Sequence edits to a nanobody directed at an ABM domain-containing protein

The target was an ABM domain-containing protein from Sphingomonadales, possibly one domain of a longer chain. Its site comprised a helical stretch, a strand and adjoining loops near the C-terminus.

Target sequence: MLTVLLIGRIKPGRELEFEKKIADLFRLVSEEPGCHGVTWGLTEVPGQYALIERYADSAALLAHRTSSHMKEHGPSLSELFDGSPTIVRFIENGDLLA

Starting nanobody: QVQLQESGGGLVQAGGSLRLSCAASGRTSSLLAQGWFRQAPGKEREFVTAIDVRRGTANYADSVKGRFTISRDNAKNTAYLQMNSLKPEDTAVYYCAGLAPDPRNPDSLITYWGQGTQVTVSS

Modelled complex:
């Protein structure tokens, strides 16, 4: 299981727009054959969101990154971030480089 | 910094088989995955299959499960797509893709694309 964790702040005043867009996009992502689950939410830091995406492996991540729904909706979502988000990728209960 | 070259496309009768190759060259040690996408005339490019380079695990689109098999020769940095029980709706340009860290920003990933190879399945 390859997990993507994204943490980022949303531009002030754009939070409701972000929540609508991510809810719609994650519904589509959850339908990907290689996706094992997605979730998002606010952290304890005002305006900061965490996104978690679980993929079977790097092949599933390639399929995700190149999907029509990511091509269509990804850019408008990414423009809502205030600065660059932090993105971490890891193997659940495992060694990423083993 | 990674180059991908497809080969093996052609004309085949429905029910037949075809094997595509995707040779990777350049900085191939950083490849995380290789895969195949296809684009039929008037349609958007769609995912077909991909293989994880380190694990050898594969993912398939529902439309090709049971008919297509992806494999990889790690020594040659080459992915293969075995296509069996071909149907006219499999007719498309098939593109190889590769996922790797961006050499200019290693915290980011980049997708590399091949030039495409035509597969035509006659009824």
């Amino acid at each position: 299981m390859l997990t993507v964790l994204l943490i980022g702040r949303i531009k002030p005043g754009r939070e409701l727009e972000f929540e609508k867009k991510i809810a719609d996009l994650f519904r589509l992502v959850s339908e990907e054959p290689g996706c094992h689950g997605v979730t998002w939410g606010l952290t304890e830091v005002p305006g900061q969101y965490a996104l978690i995406e679980r993929y079977a492996d790097s092949a599933a991540l390639l399929a995700h990154r190149t999907s029509s729904h990511m091509k269509e909706h990804g850019p408008s979502l990414s423009e809502l971030f205030d600065g660059s988000p932090t993105i971490v990728r890891f193997i659940e209960n495992g060694d990423l480089l083993a | 910094q990674v180059q991908l070259q497809e080969s093996g496309g052609g004309l085949v009768q429905a029910g037949g088989s075809l094997r595509l190759s995707c040779a990777a060259s350049g900085r191939t040690s950083s490849l995380l995955a290789q895969g195949w996408f296809r684009q039929a005339p008037g349609k958007e490019r769609e995912f077909v299959t991909a293989i994880d380079v380190r694990r050898g695990t594969a993912n398939y689109a529902d439309s090709v499960k049971g008919r297509f098999t992806i494999s990889r020769d790690n020594a040659k940095n080459t992915a293969y797509l075995q296509m069996n029980s071909l149907k006219p709706e499999d007719t498309a340009v098939y593109y190889c893709a590769g996922l790797a860290p961006d050499p200019r920003n290693p915290d980011s990933l980049i997708t590399y694309w091949g030039q495409g190879t035509q597969v035509t399945v006659s009824s």

Residues were numbered sequentially along each chain, not by an antibody convention. All structures and outcomes were computed rather than measured, so every effect on binding is a prediction. Each round was compared with the parent sequence, meaning the best design up to that point.

Round 1. The edit was D to F at position 52, in CDR2. The aspartate had hydrogen-bonded to the side chain and backbone of target S58, while lying against the like-charged target D57. With phenylalanine present, the binder's predicted hold loosened greatly. No reliable pose emerged, but a bulky ring unable to make those bonds probably suited this polar spot poorly.

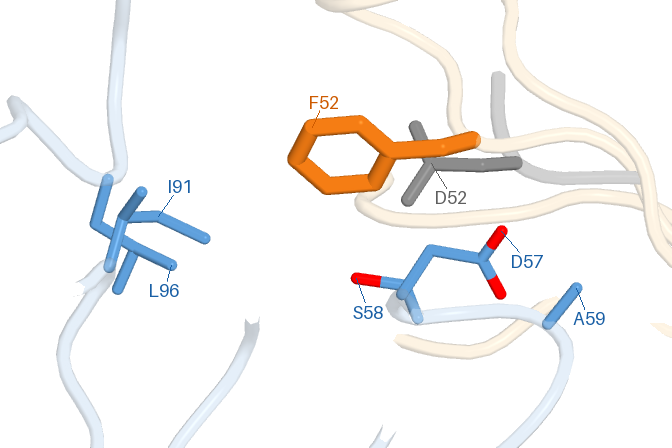
D to F at position 52 near target D57, S58 and A59, with the old side chain gray, the new one orange and target residues blue. These views use one predicted model apiece and draw its polar contacts as dashes; some don't hold up in repeat predictions, and the text doesn't count them.

Round 2. The same aspartate, beside target D57 and S58, was changed from D to R at position 52. Predicted affinity fell far below that of the parent sequence, and the complex could not be modeled with confidence. Although arginine offered a charge opposite to D57, a short hydrogen-bond acceptor apparently mattered more.

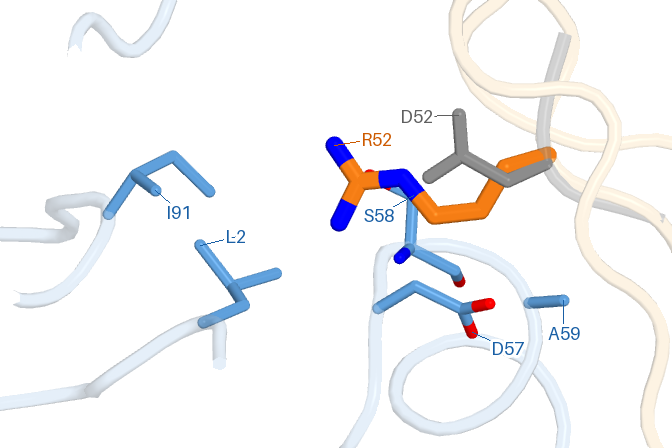
D to R at position 52, laid onto the earlier design's pose, near target D57, S58 and A59.

Round 3. Two CDR2 edits came together, R to L at position 55 and T to S at position 57. The arginine had lacked a steady contact, and the threonine had hydrogen-bonded to target D57. The model indicated essentially unaltered binding, and neither edit was kept. Serine preserved the bond, presumably through its hydroxyl, while leucine only grazed D57.

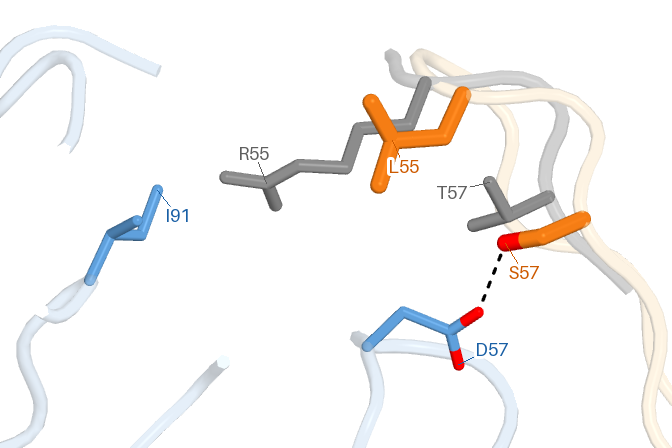
R to L at position 55 and T to S at position 57, with target D57 and I91.

Round 4. A to L at position 50 was paired with L to A at position 99. The alanine had rested on target A59, and the CDR3 leucine on target L61, L62 and R65. This binder was predicted to grip far worse, and its placement was uncertain. Crowding at 50, lost hydrophobic packing at 99, or both could have been responsible.

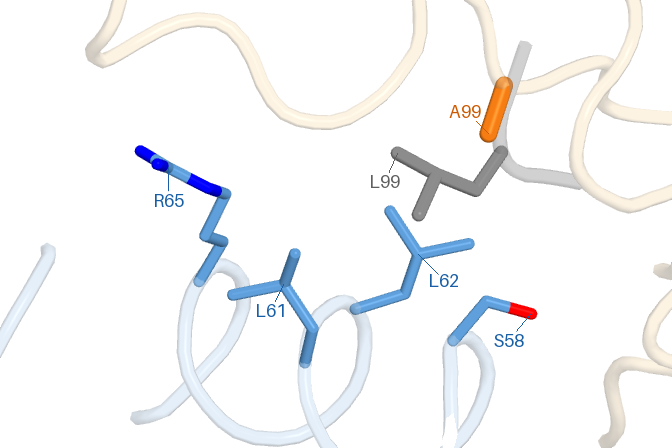
L to A at position 99, with target L61, L62 and R65.

Round 5. The edit was A to M at position 33, a CDR1 residue packed against target S58 and L62. The modeled hold weakened sharply. No dependable pose was found, and there was probably too little room against the helix for a larger side chain.

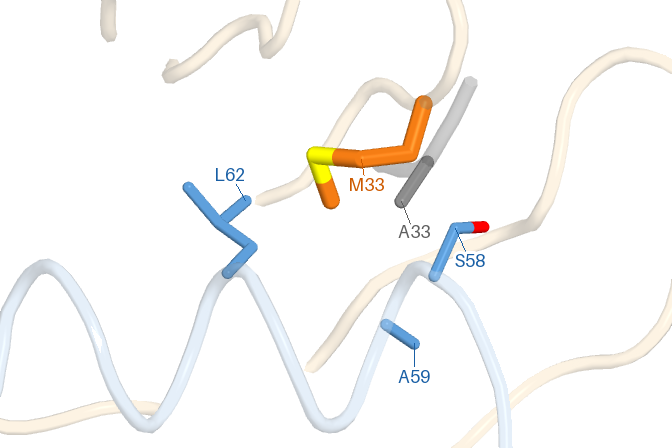
A to M at position 33, with target S58, A59 and L62.

Round 6. The edit was R to I at position 55, where arginine had no consistent target contact. Predicted affinity was neither appreciably raised nor lowered, and arginine stayed. Isoleucine brushed target D57, and binder L109 gained packing on target L61. Position 55 seemed peripheral.

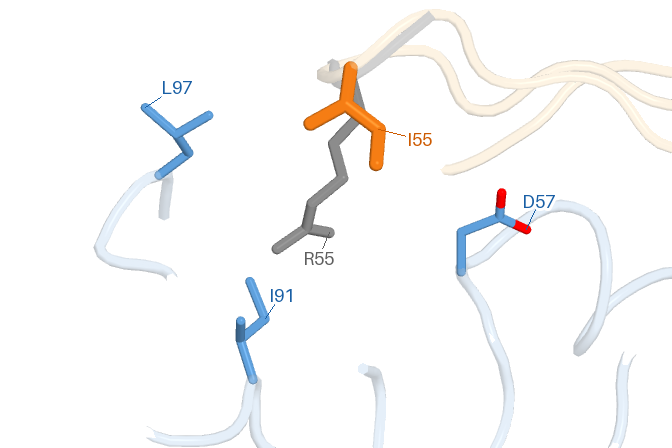
R to I at position 55, with target D57, I91 and L97.

Round 7. In CDR3, the edit was P to Y at position 106, replacing a proline with no stable target contact. The model returned improved binding, and the variant became the parent sequence. The backbone of Y106 hydrogen-bonded to target R89. Elsewhere, binder R54 gained a bond to the backbone of target L97, and binder N59 one to target D57. Tyrosine may have helped indirectly, by resettling the loop.

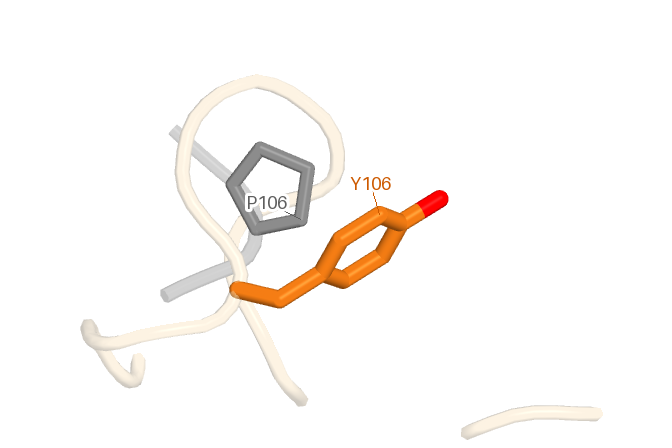
P to Y at position 106, with no target residue close enough to be drawn.

Round 8. The edit was D to T at position 107, where the binder's backbone had hydrogen-bonded to target R89. The expected grip was about the same, so the edit was not adopted. Threonine kept that bond and added nothing, suggesting that the aspartate's charge contributed little.

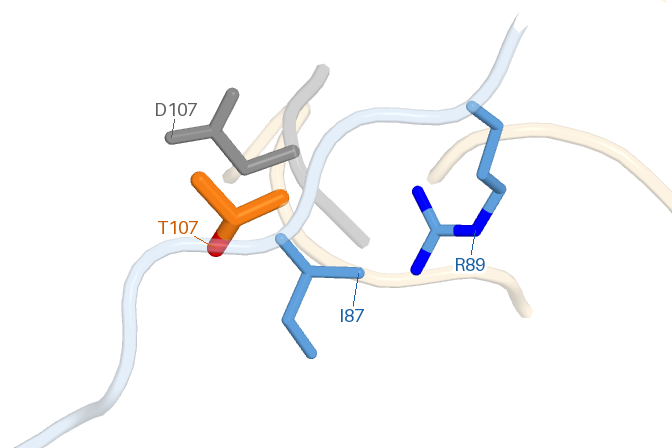
D to T at position 107, with target I87 and R89.

Round 9. The same residue, with its backbone bond to target R89, was changed from D to N at position 107. The predicted hold tightened, and the edit was carried forward. Asparagine retained that bond, packed on target T86 and I87, and hydrogen-bonded to the backbone of target P85 and I87. Its amide, which both donates and accepts hydrogen bonds, probably matched the exposed strand edge as aspartate and threonine could not.

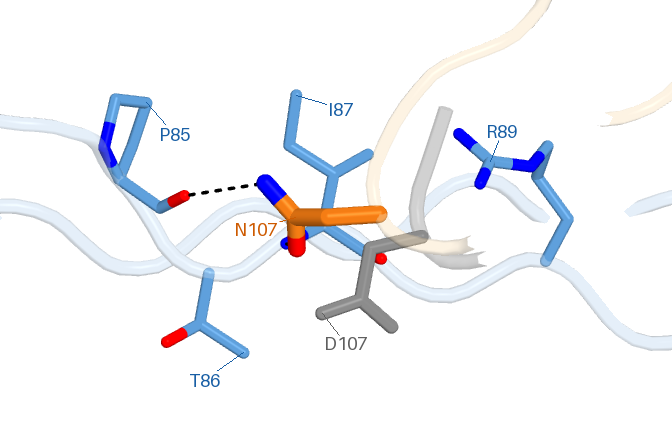
D to N at position 107, with target P85, T86, I87 and R89.

Round 10. The edit was R to V at position 54. The arginine had bonded to the backbone of target L97 and packed on target L97 and A98. Computed affinity was lowered, and the edit was discarded. Valine reached only A98. Binder N59 gained a bond to the backbone of target A60, but binder D52 lost one to target S58, and binder N107 lost those to target P85 and I87. Arginine's long, hydrogen-bonding side chain had likely steadied the pose.

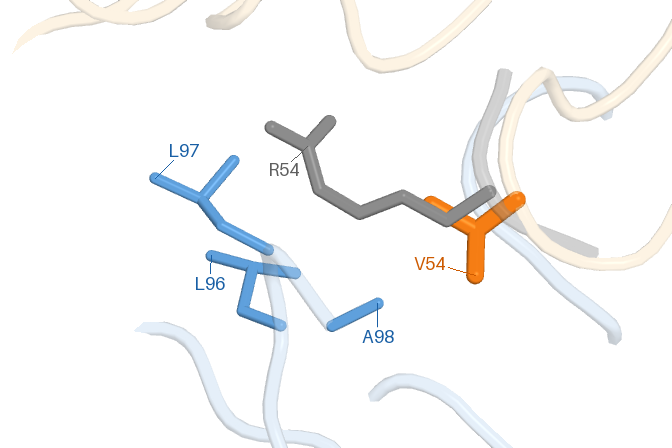
R to V at position 54, with target L96, L97 and A98.

Round 11. The edit was Y to E at position 106, whose backbone had bonded to target R89. The model pointed to impaired binding, and tyrosine was retained. Glutamate made no lasting contact. Binder A97 gained packing on target L62, but the same D52 and N107 bonds disappeared as in round 10. The benefit of round 7 thus seemed to require more than the removal of proline.

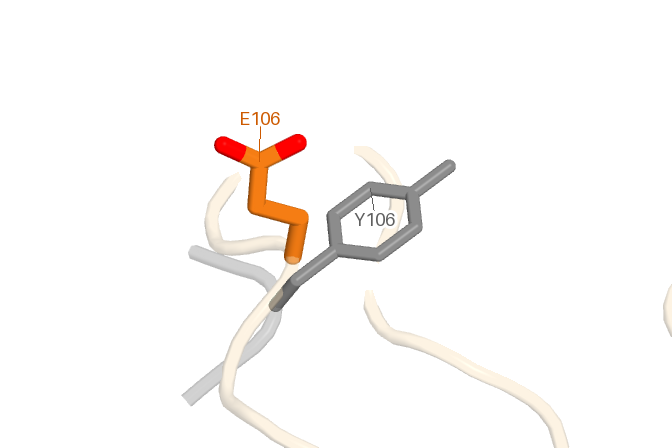
Y to E at position 106, with no target residue near enough to be shown.

Round 12. The edit was L to I at position 32, a CDR1 leucine lying against target L96. The binder was predicted to grip worse, so leucine remained. Isoleucine instead packed on target S58 and bonded to it through its own backbone, while binder N107 lost its bonds to target P85 and I87. Branching nearer the backbone may have shifted the binder's seating.

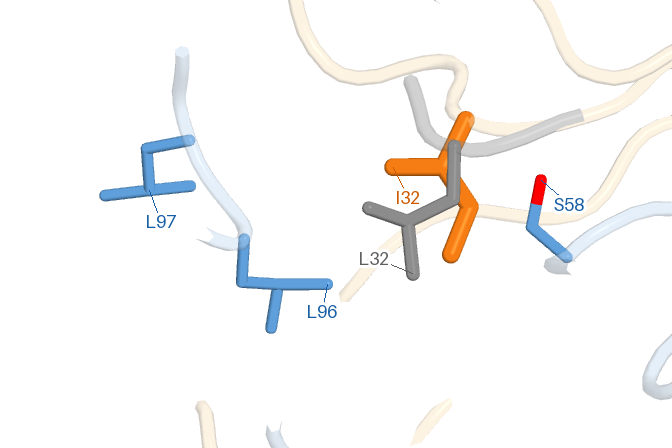
L to I at position 32, with target S58, L96 and L97.

Round 13. The edit was Q to V at position 34, where glutamine had only skimmed target L62. The modeled hold was roughly unchanged, and the parent sequence stood. Valine's contact with L62 was equally faint, which likely explained the indifference.

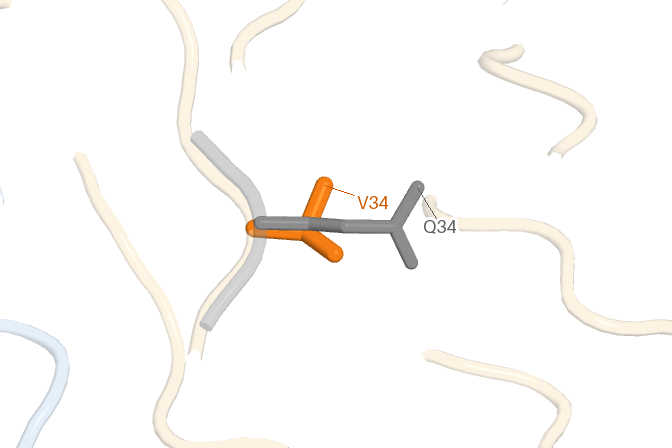
Q to V at position 34, with no target residue within drawing range.

Round 14. The alanine packed on target S58 and L62 was changed from A to V at position 33. Predicted affinity dropped steeply, with no trustworthy pose. Together with round 5, this suggested that even modest added bulk did not fit there.

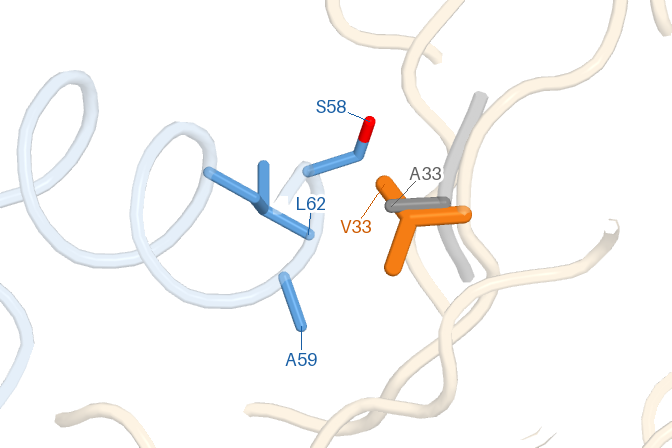
A to V at position 33, with target S58, A59 and L62.

Round 15. P to L at position 101 was combined with S to N at position 108. The proline had made no steady contact, and the serine had grazed target R89. Modeled binding improved, and both edits entered the parent sequence. L101 packed on target L97, while N108 still only grazed R89. The new hydrophobic contact was a plausible cause, although neither edit was tested alone.

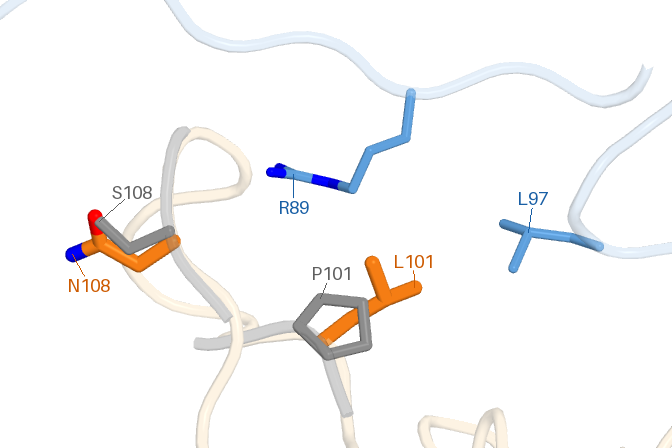
P to L at position 101 and S to N at position 108, with target R89 and L97.

Round 16. The edit was N to G at position 107, where asparagine had engaged target P85, T86, I87 and R89. The predicted grip was worse, and the edit was dropped. Only the backbone bond to R89 survived, supporting the inference that the amide side chain supplied the earlier gain.

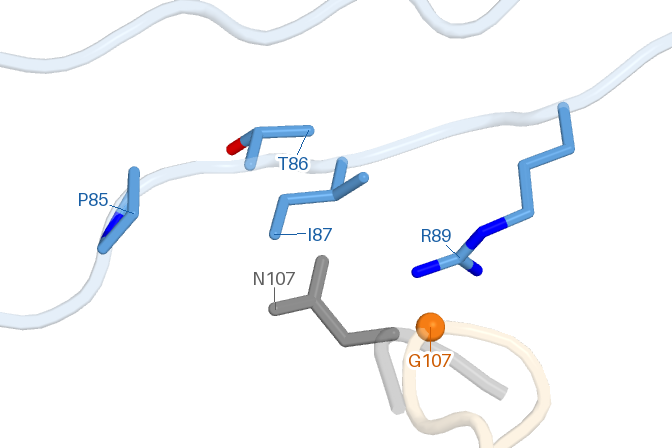
N to G at position 107, with target P85, T86, I87 and R89.

The best design was that of round 15, which differed from the start by L101, Y106, N107 and N108. It had a confidently modeled interface and was predicted to bind far better than the starting nanobody.

Final sequence: QVQLQESGGGLVQAGGSLRLSCAASGRTSSLLAQGWFRQAPGKEREFVTAIDVRRGTANYADSVKGRFTISRDNAKNTAYLQMNSLKPEDTAVYYCAGLALDPRNYNNLITYWGQGTQVTVSS

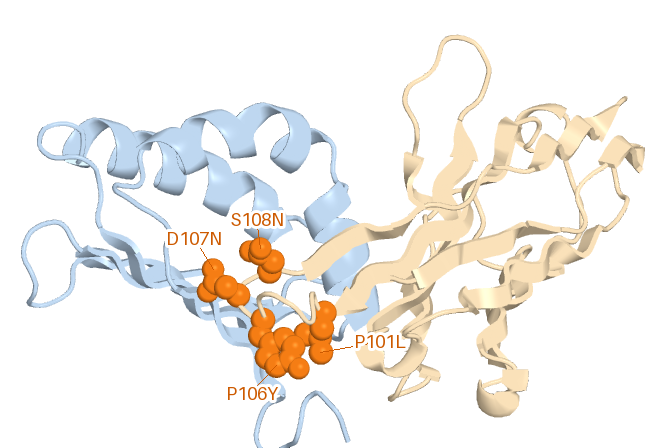
The whole final complex, with the target pale blue, the binder pale orange and side chains that differ from the start as orange spheres.

Against the target's helical stretch, the predictions favored close, largely hydrophobic packing from binder A33, A50, L99 and L109 and framework F37, F47 and W113, although only the first three were varied, and A50 and L99 only together. At target D57 and S58, they favored aspartate at binder position 52, with a hydroxyl at 57 maintaining the bond to D57. Along the target strand, they favored an amide at binder position 107, beside tyrosine at 106. The target's C-terminal loop was best met by binder L32 and R54, and possibly L101. Binder positions 34 and 55 tolerated the substitutions tried. The predictions disfavored added bulk at 33, large replacements at 52, β-branched residues at 32 or 54, glutamate at 106 and loss of the side chain at 107.